# Editing a nanobody against a cofactor biosynthesis protein

The starting design was a 120-residue nanobody (VHH), modelled against a mostly helical patch on a dinitrogenase iron-molybdenum cofactor biosynthesis domain-containing protein from Syntrophomonadaceae.

Target: MSKKIAVCSADSTPSSPVEGRFGRCKCFMLWDPETKQYEPLANTGPEAEHGAGTGAVQALIRNNVGMVISQRVGPKAYAALEVAGIKVFAGAGGKTVEEARQSYEAGELHELLTPNA

Starting design: QVQLQESGGGLVQPGGSLRLSCAASGFTLSDFNMYWVRQAPEKGLEWVSTIQADGGTTYYKDSVKGRFTVSRDNAKNTLYLQMNSLKPEDAAQYYCAAVRRPSYGRIYYRGQGTQVTVSS

A model of the two together, with the target as the first chain:
């Protein structure tokens, strides 16, 4: 089963803007490369504030996510993603979710190799 | 040959304490970001704590903050996790992991783990 692409999103549609800060990501738009469909995954609630990076990462693992598109990732969130084997790609600032996913598939994004927030 | 070896796990009652050790051989531990991770049944690997290579800055998962302390002894090439006020939800196989990112690629080592069981 192919791993899904998660895009940090300001809202719950493919036309939503990318949320550039992983720690403020209220929704992940999950792209399933097998079905060619998006599914919104909410990342809100009382537990999301201080543990947002770690709670979010557990949700991504449960949903078979292999990579995240975002712009800025703090050390706690990056550590959780790194040990989970989830890659982080940046370079989609100013794009919609759909545009960011297309840019990733076109090889236009770059992988973050260290936290940058 | 590169090796990470965890030890110090065991059975403890809720509220008890354990100290885990992770001895590194074949590489200099202080050149790596070091992580403690854990895996409980039916869960994936869960990040617990970080100690960074430079400066030794530490980070903790919120649910263990104030109860767990990560440290290292560079002379012994060993990473530690002091676990106090243990809860049943802390029961897991605990692993240490080492990550360094040279200008290209990723170096990742992980040990075989040590079991922590918390039961009354």
């Amino acid at each position: 089963m192919s791993k899904k692409i998660a895009v940090c999103s300001a809202d719950s549609t493919p036309s939503s803007p990318v949320e550039g800060r992983f720690g403020r990501c209220k929704c992940f738009m999950l792209w399933d490369p097998e079905t060619k469909q998006y599914e919104p995954l909410a990342n809100t609630g009382p537990e999301a504030e201080h543990g947002a990076g770690t709670g979010a990462v557990q949700a991504l693992i449960r949903n078979n996510v292999g990579m995240v598109i975002s712009q800025r990732v703090g050390p706690k969130a990056y550590a959780a993603l790194e040990v989970a084997g989830i890659k982080v790609f940046a370079g989609a600032g100013g794009k919609t979710v759909e545009e960011a996913r297309q840019s990733y598939e076109a090889g236009e994004l770059h992988e973050l190799l260290t936290p940058n927030a | 040959q590169v090796q990470l070896q965890e030890s110090g796990g065991g059975l403890v009652q809720p509220g008890g304490s354990l100290r885990l050790s992770c001895a590194a051989s074949g590489f200099t531990l202080s050149d790596f970001n070091m992580y403690w991770v854990r895996q409980a049944p039916e869960k994936g690997l869960e990040w617990v704590s970080t100690i960074q290579a430079d400066g030794g800055t530490t980070y903790y998962k919120d649910s263990v903050k104030g109860r767990f302390t990560v440290s290292r002894d560079n002379a012994k090439n060993t990473l530690y996790l002091q676990m106090n006020s243990l809860k049943p939800e802390d029961a897991a196989q605990y692993y240490c992991a080492a990550v360094r990112r040279p200008s290209y690629g990723r170096i990742y080592y992980r040990g075989q783990g040590t079991q922590v069981t918390v039961s009354s």

Numbering runs sequentially along each chain and follows no antibody scheme. Nothing was measured in a lab: every structure and every effect came from computational prediction.

In the binder's framework, W47 lay against target T54, K76, A79 and A80, V37 touched target V83, and D62 formed a salt bridge with target K76. Y35 in CDR1 rested on target A79 and V83 and hydrogen-bonded to E82, while Y59 in CDR2 sat on target P75. From CDR3, V99, R101 and R106 converged on target E82.

## R101I

The R101I mutant showed a large loss of predicted affinity. The CDR3 arginine had formed a salt bridge with target E82 and leaned on target L113. Isoleucine is shorter and uncharged, so losing the ion pair may explain the drop, although the mutant could not be placed reliably.

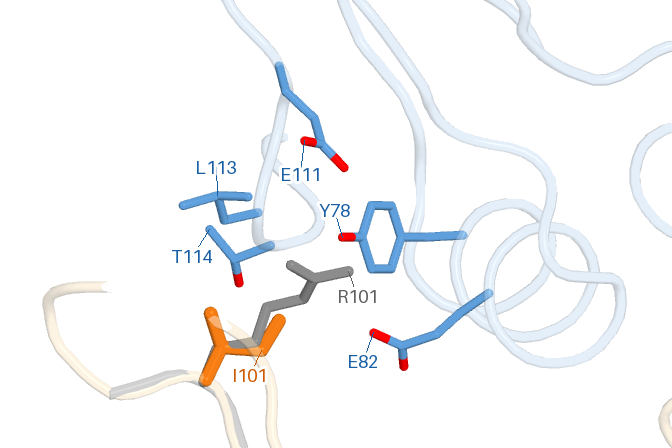
R101I laid onto the earlier pose, with the old side chain gray, the new one orange and target residues, including E82 and L113, blue. Each close-up shows one of several predicted models, with close polar atoms joined by dashes; the description keeps to bonds found in a majority of the models.

## R101Y

Grafting R101Y onto the starting design greatly loosened its modelled grip, leaving no dependable pose. Tyrosine offers bulk and a hydroxyl, but cannot form a salt bridge with target E82. Taken with isoleucine, this suggested that the position needed arginine's charge or reach.

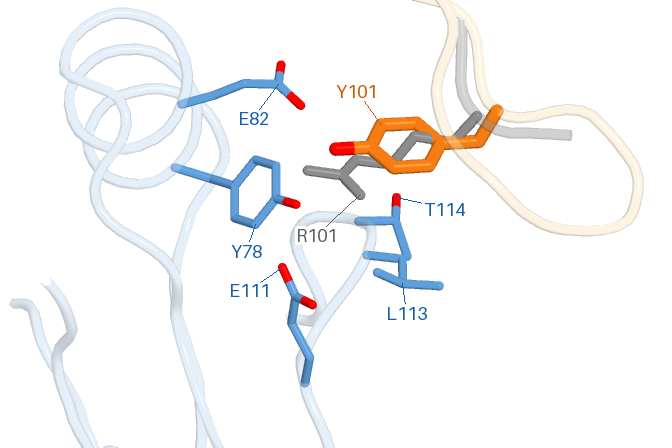
R101Y overlaid on the earlier pose, near target Y78, E82 and L113.

## Y35W, T50Y and R106S

Bearing Y35W, T50Y and R106S, the binder was predicted to bind less strongly. Binder Y35 had rested on target A79, which T50 in CDR2 only grazed, so enlarging both may have crowded the helix. R106S replaced an arginine that hydrogen-bonded to the backbone of target E82. The new pose was uncertain, and no single edit could be blamed.

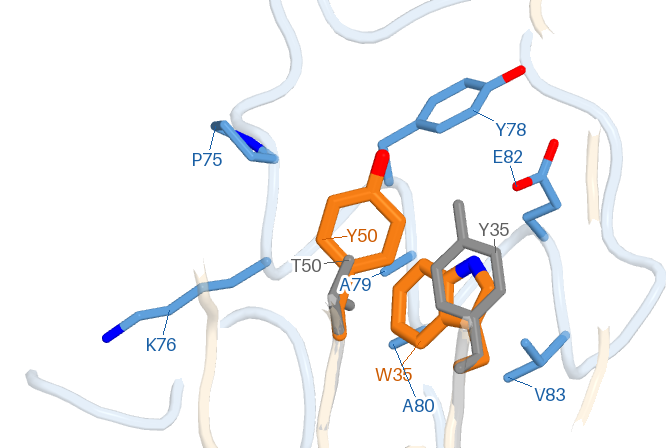
Y35W and T50Y overlaid on the earlier pose, near target A79, E82 and V83.

## Y35D, Y59H and V99L

Together, Y35D, Y59H and V99L were expected to lower affinity sharply. Aspartate removed the ring covering target A79 and V83 and would put a negative charge beside target E82. The other edits altered side chains resting on target P75 and E82. Repulsion was plausible, but no reliable pose emerged to show it.

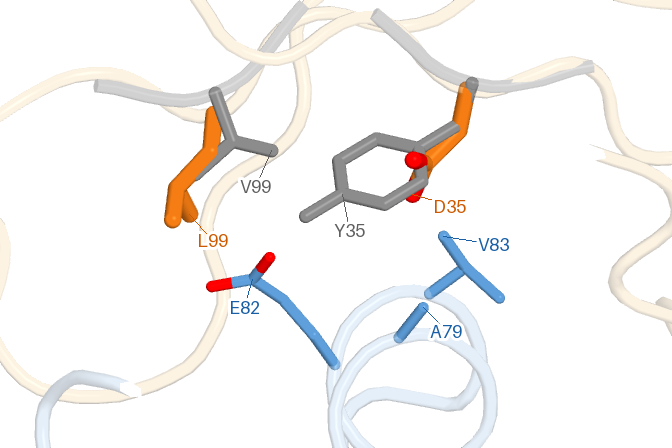
Y35D and V99L overlaid on the earlier pose, beside target A79, E82 and V83.

## F32N, V99G and R100I

The combination of F32N, V99G and R100I was strongly unfavorable for predicted binding, and its placement was unresolved. Neither F32 in CDR1 nor R100 in CDR3 had made steady contact, whereas V99 had pressed against target E82. Glycine may have left a gap there or made the loop too flexible, though its effect was not isolated.

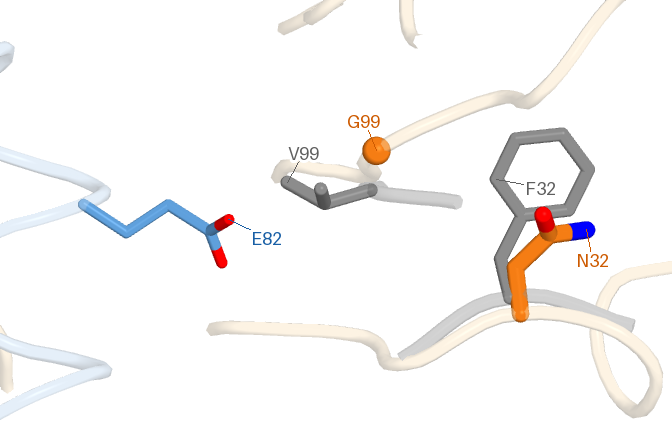
V99G and F32N overlaid on the earlier pose, with target E82.

## Y35R, R101E and R106D

Computed binding strength for the mutant with Y35R, R101E and R106D seemed far lower than for the starting design. All three original residues had made polar contacts with target E82. No pose was trustworthy, but two new acids would probably repel that glutamate, and arginine at binder position 35 would lack tyrosine's aromatic packing.

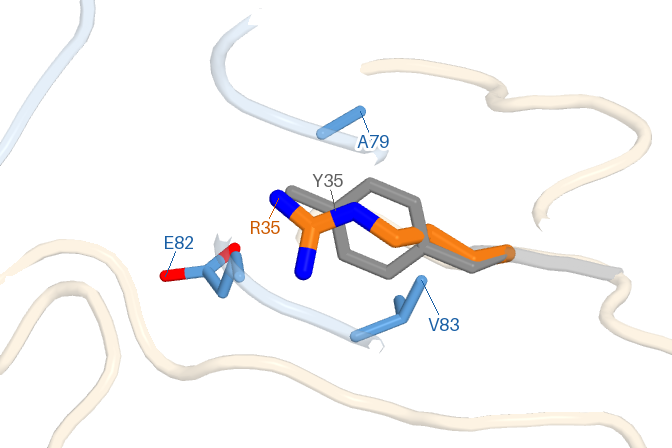
Y35R overlaid on the earlier pose, beside target A79, E82 and V83.

## V99L

V99L alone brought a large loss of predicted affinity and an uncertain pose. Valine had fitted against target E82, and leucine, though also hydrophobic, is longer and branches farther from the backbone. The position probably had a tight shape requirement, which would also fit the loss in the mutant containing V99G.

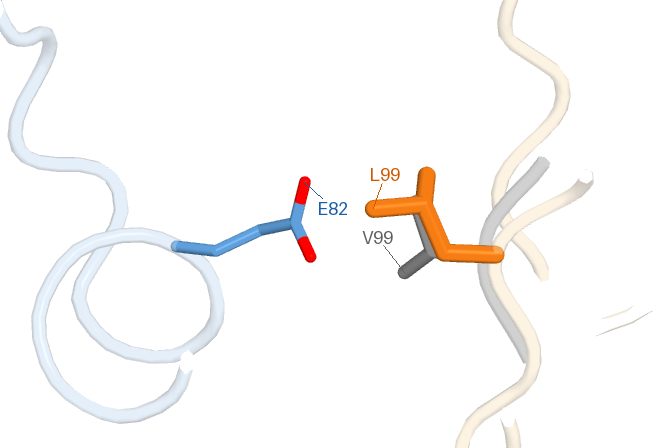
V99L overlaid on the earlier pose, beside target E82.

## Y35F, Y59T and R106L

Adding Y35F, Y59T and R106L to the starting design greatly weakened its predicted hold. Phenylalanine lacks the hydroxyl for bonding to target E82, threonine offers less surface to target P75, and leucine's side chain cannot bond to the E82 backbone. Any of these could have mattered, and the mutant had no convincing placement.

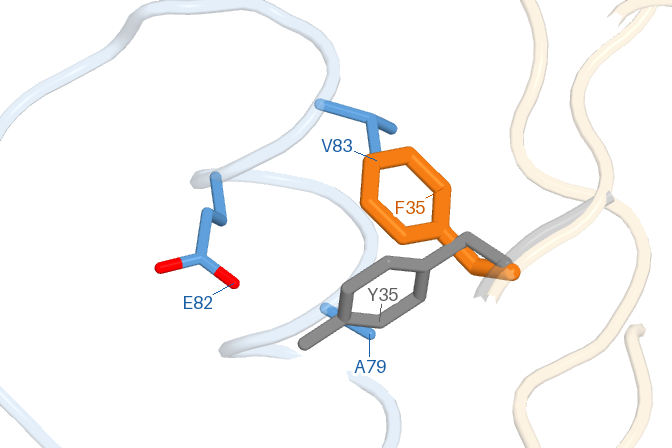
Y35F overlaid on the earlier pose, beside target A79, E82 and V83.

## N33R, R106N and I107E

With N33R, R106N and I107E, the binder was predicted to bind more strongly. In CDR1, N33 had made no lasting contact, but R33 formed a salt bridge with target E82 and a hydrogen bond to the backbone of target L113. In CDR3, position 106 lost its bond to the E82 backbone, and 107 still had no steady partner. The long, positive R33 was the likeliest contributor, though it was not tested alone. All three edits were carried forward as the best design so far.

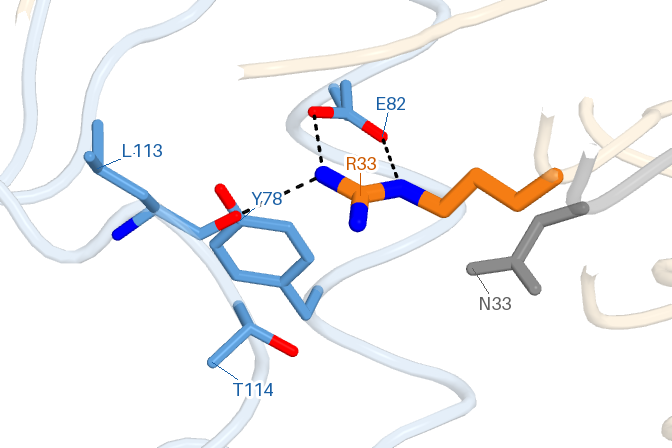
N33R with target Y78, E82, L113 and T114.

## Y35K, V99F and Y108M

Y35K, V99F and Y108M in the binder were expected to reduce affinity greatly. Lysine removed the ring lying on the target helix, and phenylalanine added bulk where even leucine had been poorly tolerated. Y108 in CDR3 had only brushed target E82 and V83. The first two edits were therefore the likelier causes, although the pose was too uncertain to inspect.

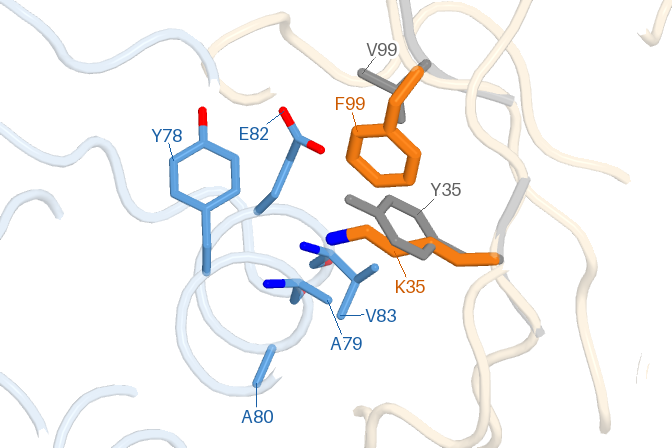
Y35K and V99F overlaid on the earlier pose, near target A79, E82 and V83.

## D54R, R100I and S103G

The set D54R, R100I and S103G was unfavorable for modelled binding. Positions 54 in CDR2 and 100 in CDR3 had no steady contact before or after, and 103 lost a faint touch on target L113. Elsewhere, binder N106 gained a hydrogen bond to target E82, but binder Y59 left target K76, and binder R101 lost a hydrogen bond to target Y78 and a salt bridge to target E111. The harm may thus have been indirect.

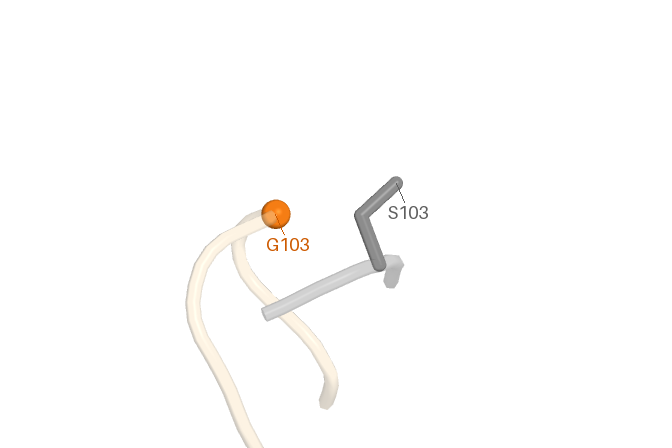
S103G with the old binder laid onto the new pose and no target residue close enough to draw.

## F32N, Q52M and Y104S

Predicted binding for the mutant with F32N, Q52M and Y104S was stronger than for the best design so far. None of the replaced residues had made steady contact. Now M52 in CDR2 grazed target P115 and S104 in CDR3 grazed target L113, while N32 remained unengaged.

Binder R33 gained a hydrogen bond to target T114, and binder N106 bonded to target E82 and the L113 backbone. These gains may have outweighed the contacts lost by binder L45, W47 and R101, with target Q58, A80 and Y78 respectively. All three edits were kept.

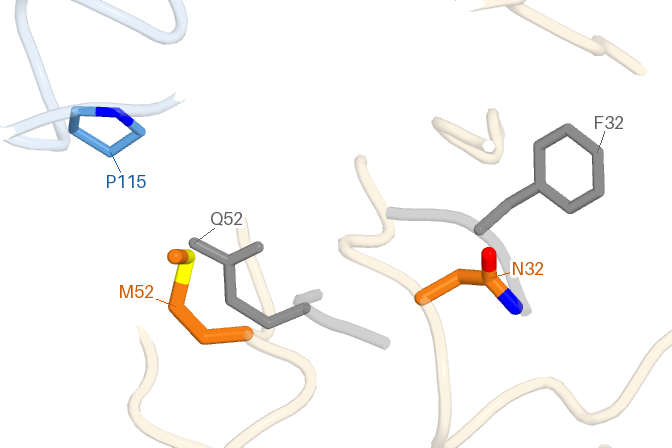
Q52M and F32N with target P115.

## R33H, Y35N and Y59W

The mutant with R33H, Y35N and Y59W suffered a large loss of computed affinity and adopted a different pose. Binder H33 and N35 now lay at target S15, with N35 also touching target T13. Binder position 59 moved from target P75 and K76 to P14, W31, Y38 and E98. Removing two partners of target E82 at once probably released the original site.

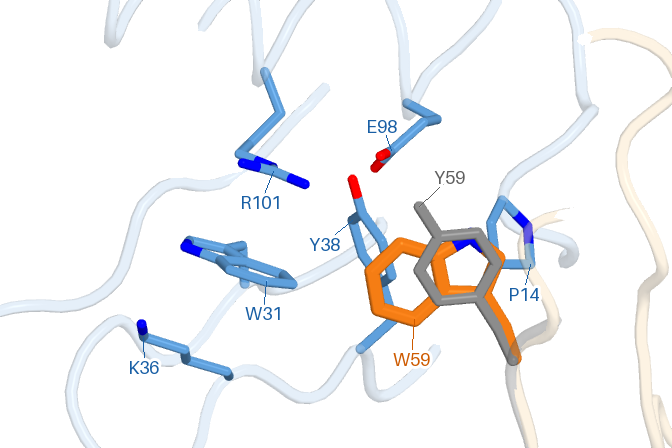
Y59W with the old binder laid onto the new pose, near target P14, W31, Y38 and E98.

## Y59W

Grafting Y59W alone onto the best design so far loosened its predicted grip. Tryptophan lay on target P75 and K76 as tyrosine had, but binder Y108 lost its hydrogen bond and packing with target E82. The larger ring may have shifted the binder, since the local contacts did not explain the loss.

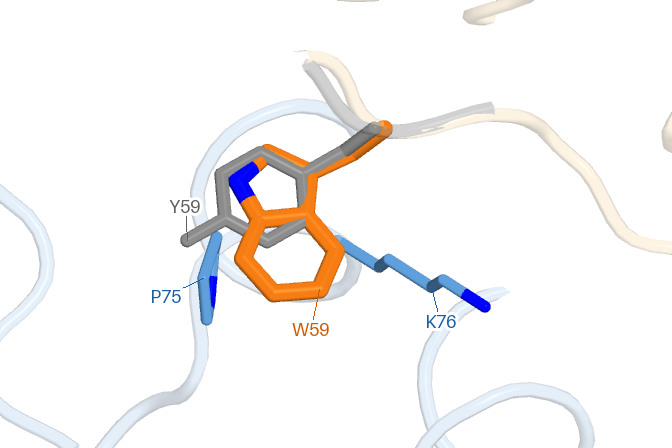
Y59W with target P75 and K76.

## Y35V, Y59F and G105L

Carrying Y35V, Y59F and G105L, the binder was modelled as binding far less strongly, with no reliable pose. Valine could not reproduce Y35's broad contact with the target helix or its hydrogen bond to target E82. Y59F removed a hydroxyl, and G105L added bulk where CDR3 skimmed target L113, so these edits may also have contributed.

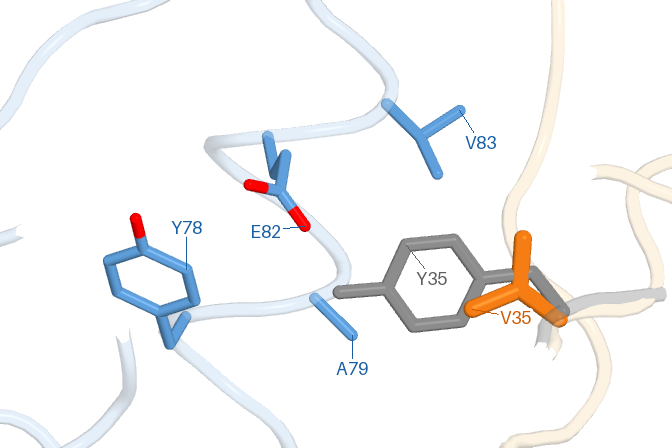
Y35V overlaid on the earlier pose, near target Y78, A79, E82 and V83.

## Y108L

Y108L was favorable for predicted binding and was carried forward. The CDR3 tyrosine had packed against target E82 and hydrogen-bonded to it, whereas leucine only brushed target E82 and V83. Meanwhile, binder R101 gained a hydrogen bond to the backbone of target L113. The smaller side chain may have let CDR3 settle better despite making less direct contact.

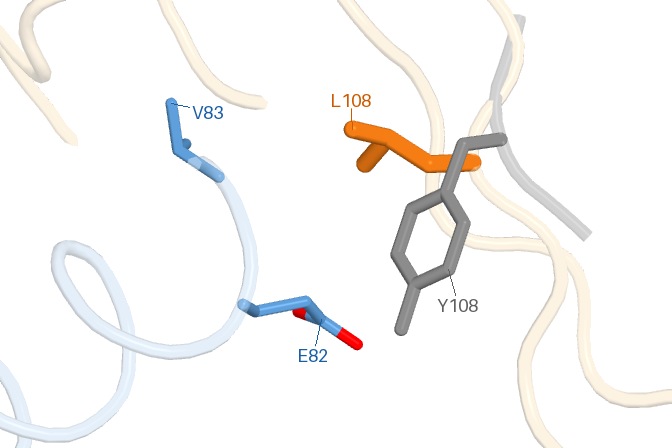
Y108L with target E82 and V83.

## R33W, Y59F and N106Y

Modelled binding for the mutant with R33W, Y59F and N106Y seemed far weaker than for the best design so far. Binder R33 and N106 had each linked target E82 to the L113 backbone, and bulky aromatics probably could not sustain that polar network. Y59F also changed the ring on target P75. The pose was doubtful and the effects could not be separated.

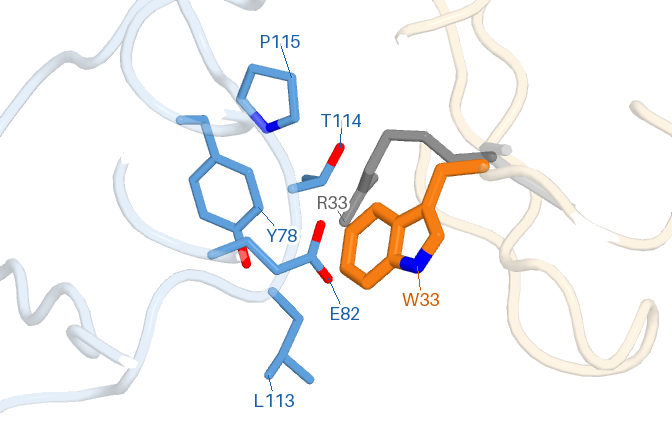
R33W with target Y78, E82, L113, T114 and P115.

## D31S, G55E and S103G

The mutant with D31S, G55E and S103G gained predicted affinity, and its edits were kept. These positions, in CDR1, CDR2 and CDR3 respectively, had no steady target contact before or after. Binder L108 now packed against target E82, but the contacts otherwise left the gain unexplained.

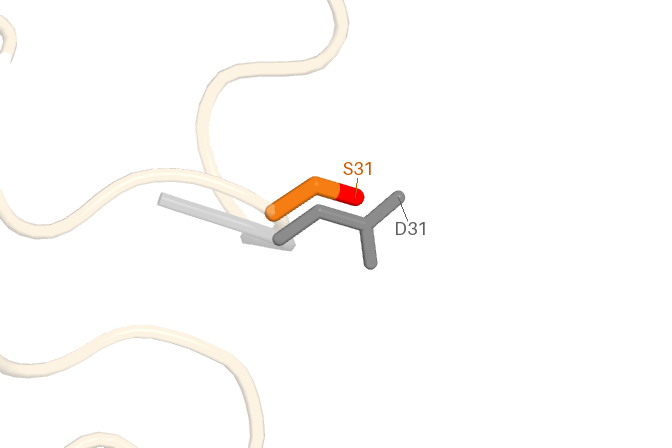
D31S, with no target residue near enough to draw.

## The best design and what the target wants

The best design overall carried D31S, F32N, N33R, Q52M, G55E, S103G, Y104S, R106N, I107E and Y108L. Its predicted binding was far better than the starting design's, and its interface was modelled with confidence.

Final design: QVQLQESGGGLVQPGGSLRLSCAASGFTLSSNRMYWVRQAPEKGLEWVSTIMADEGTTYYKDSVKGRFTVSRDNAKNTLYLQMNSLKPEDAAQYYCAAVRRPGSGNELYRGQGTQVTVSS

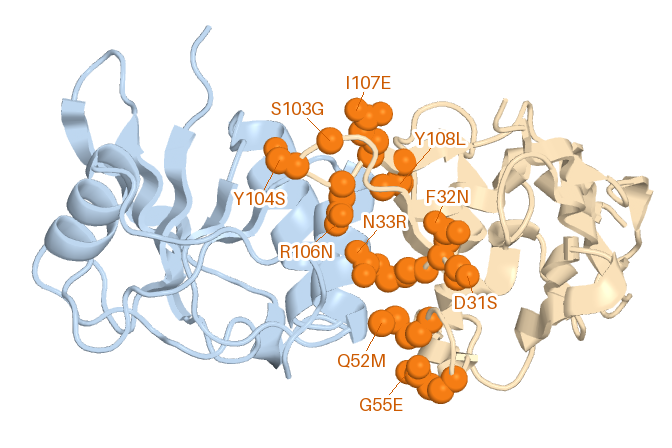
The whole final complex, with the target pale blue, the binder pale orange and side chains that differ from the start as orange spheres.

The predictions favored a binder that surrounded target E82 and tied it to the nearby loop from L113 to P115. In the binder, arginine at 33 supplied the salt bridge and bonded to target T114 and the L113 backbone, while asparagine at 106 bonded to both E82 and that backbone. Methionine at 52 rested on target P115. Arginine at 101 ended up packing against target L113, and replacing it with uncharged residues in the starting design was very costly.

Along the target helix, the favored binder kept tyrosine at 35, its ring on target A79 and V83 and its hydroxyl suited to E82. Valine at 99 was preferred to leucine, leucine at 108 to tyrosine, and tyrosine at 59 to tryptophan. Framework V37 and W47 supplied hydrophobic packing and D62 paired with target K76, though none of these was varied.

The predictions argued against extra bulk at binder positions 59 and 99. On the weaker evidence of combined edits, they also disfavored replacing Y35, placing acids near target E82, and putting glycine at 99 or aromatics at 33 and 106.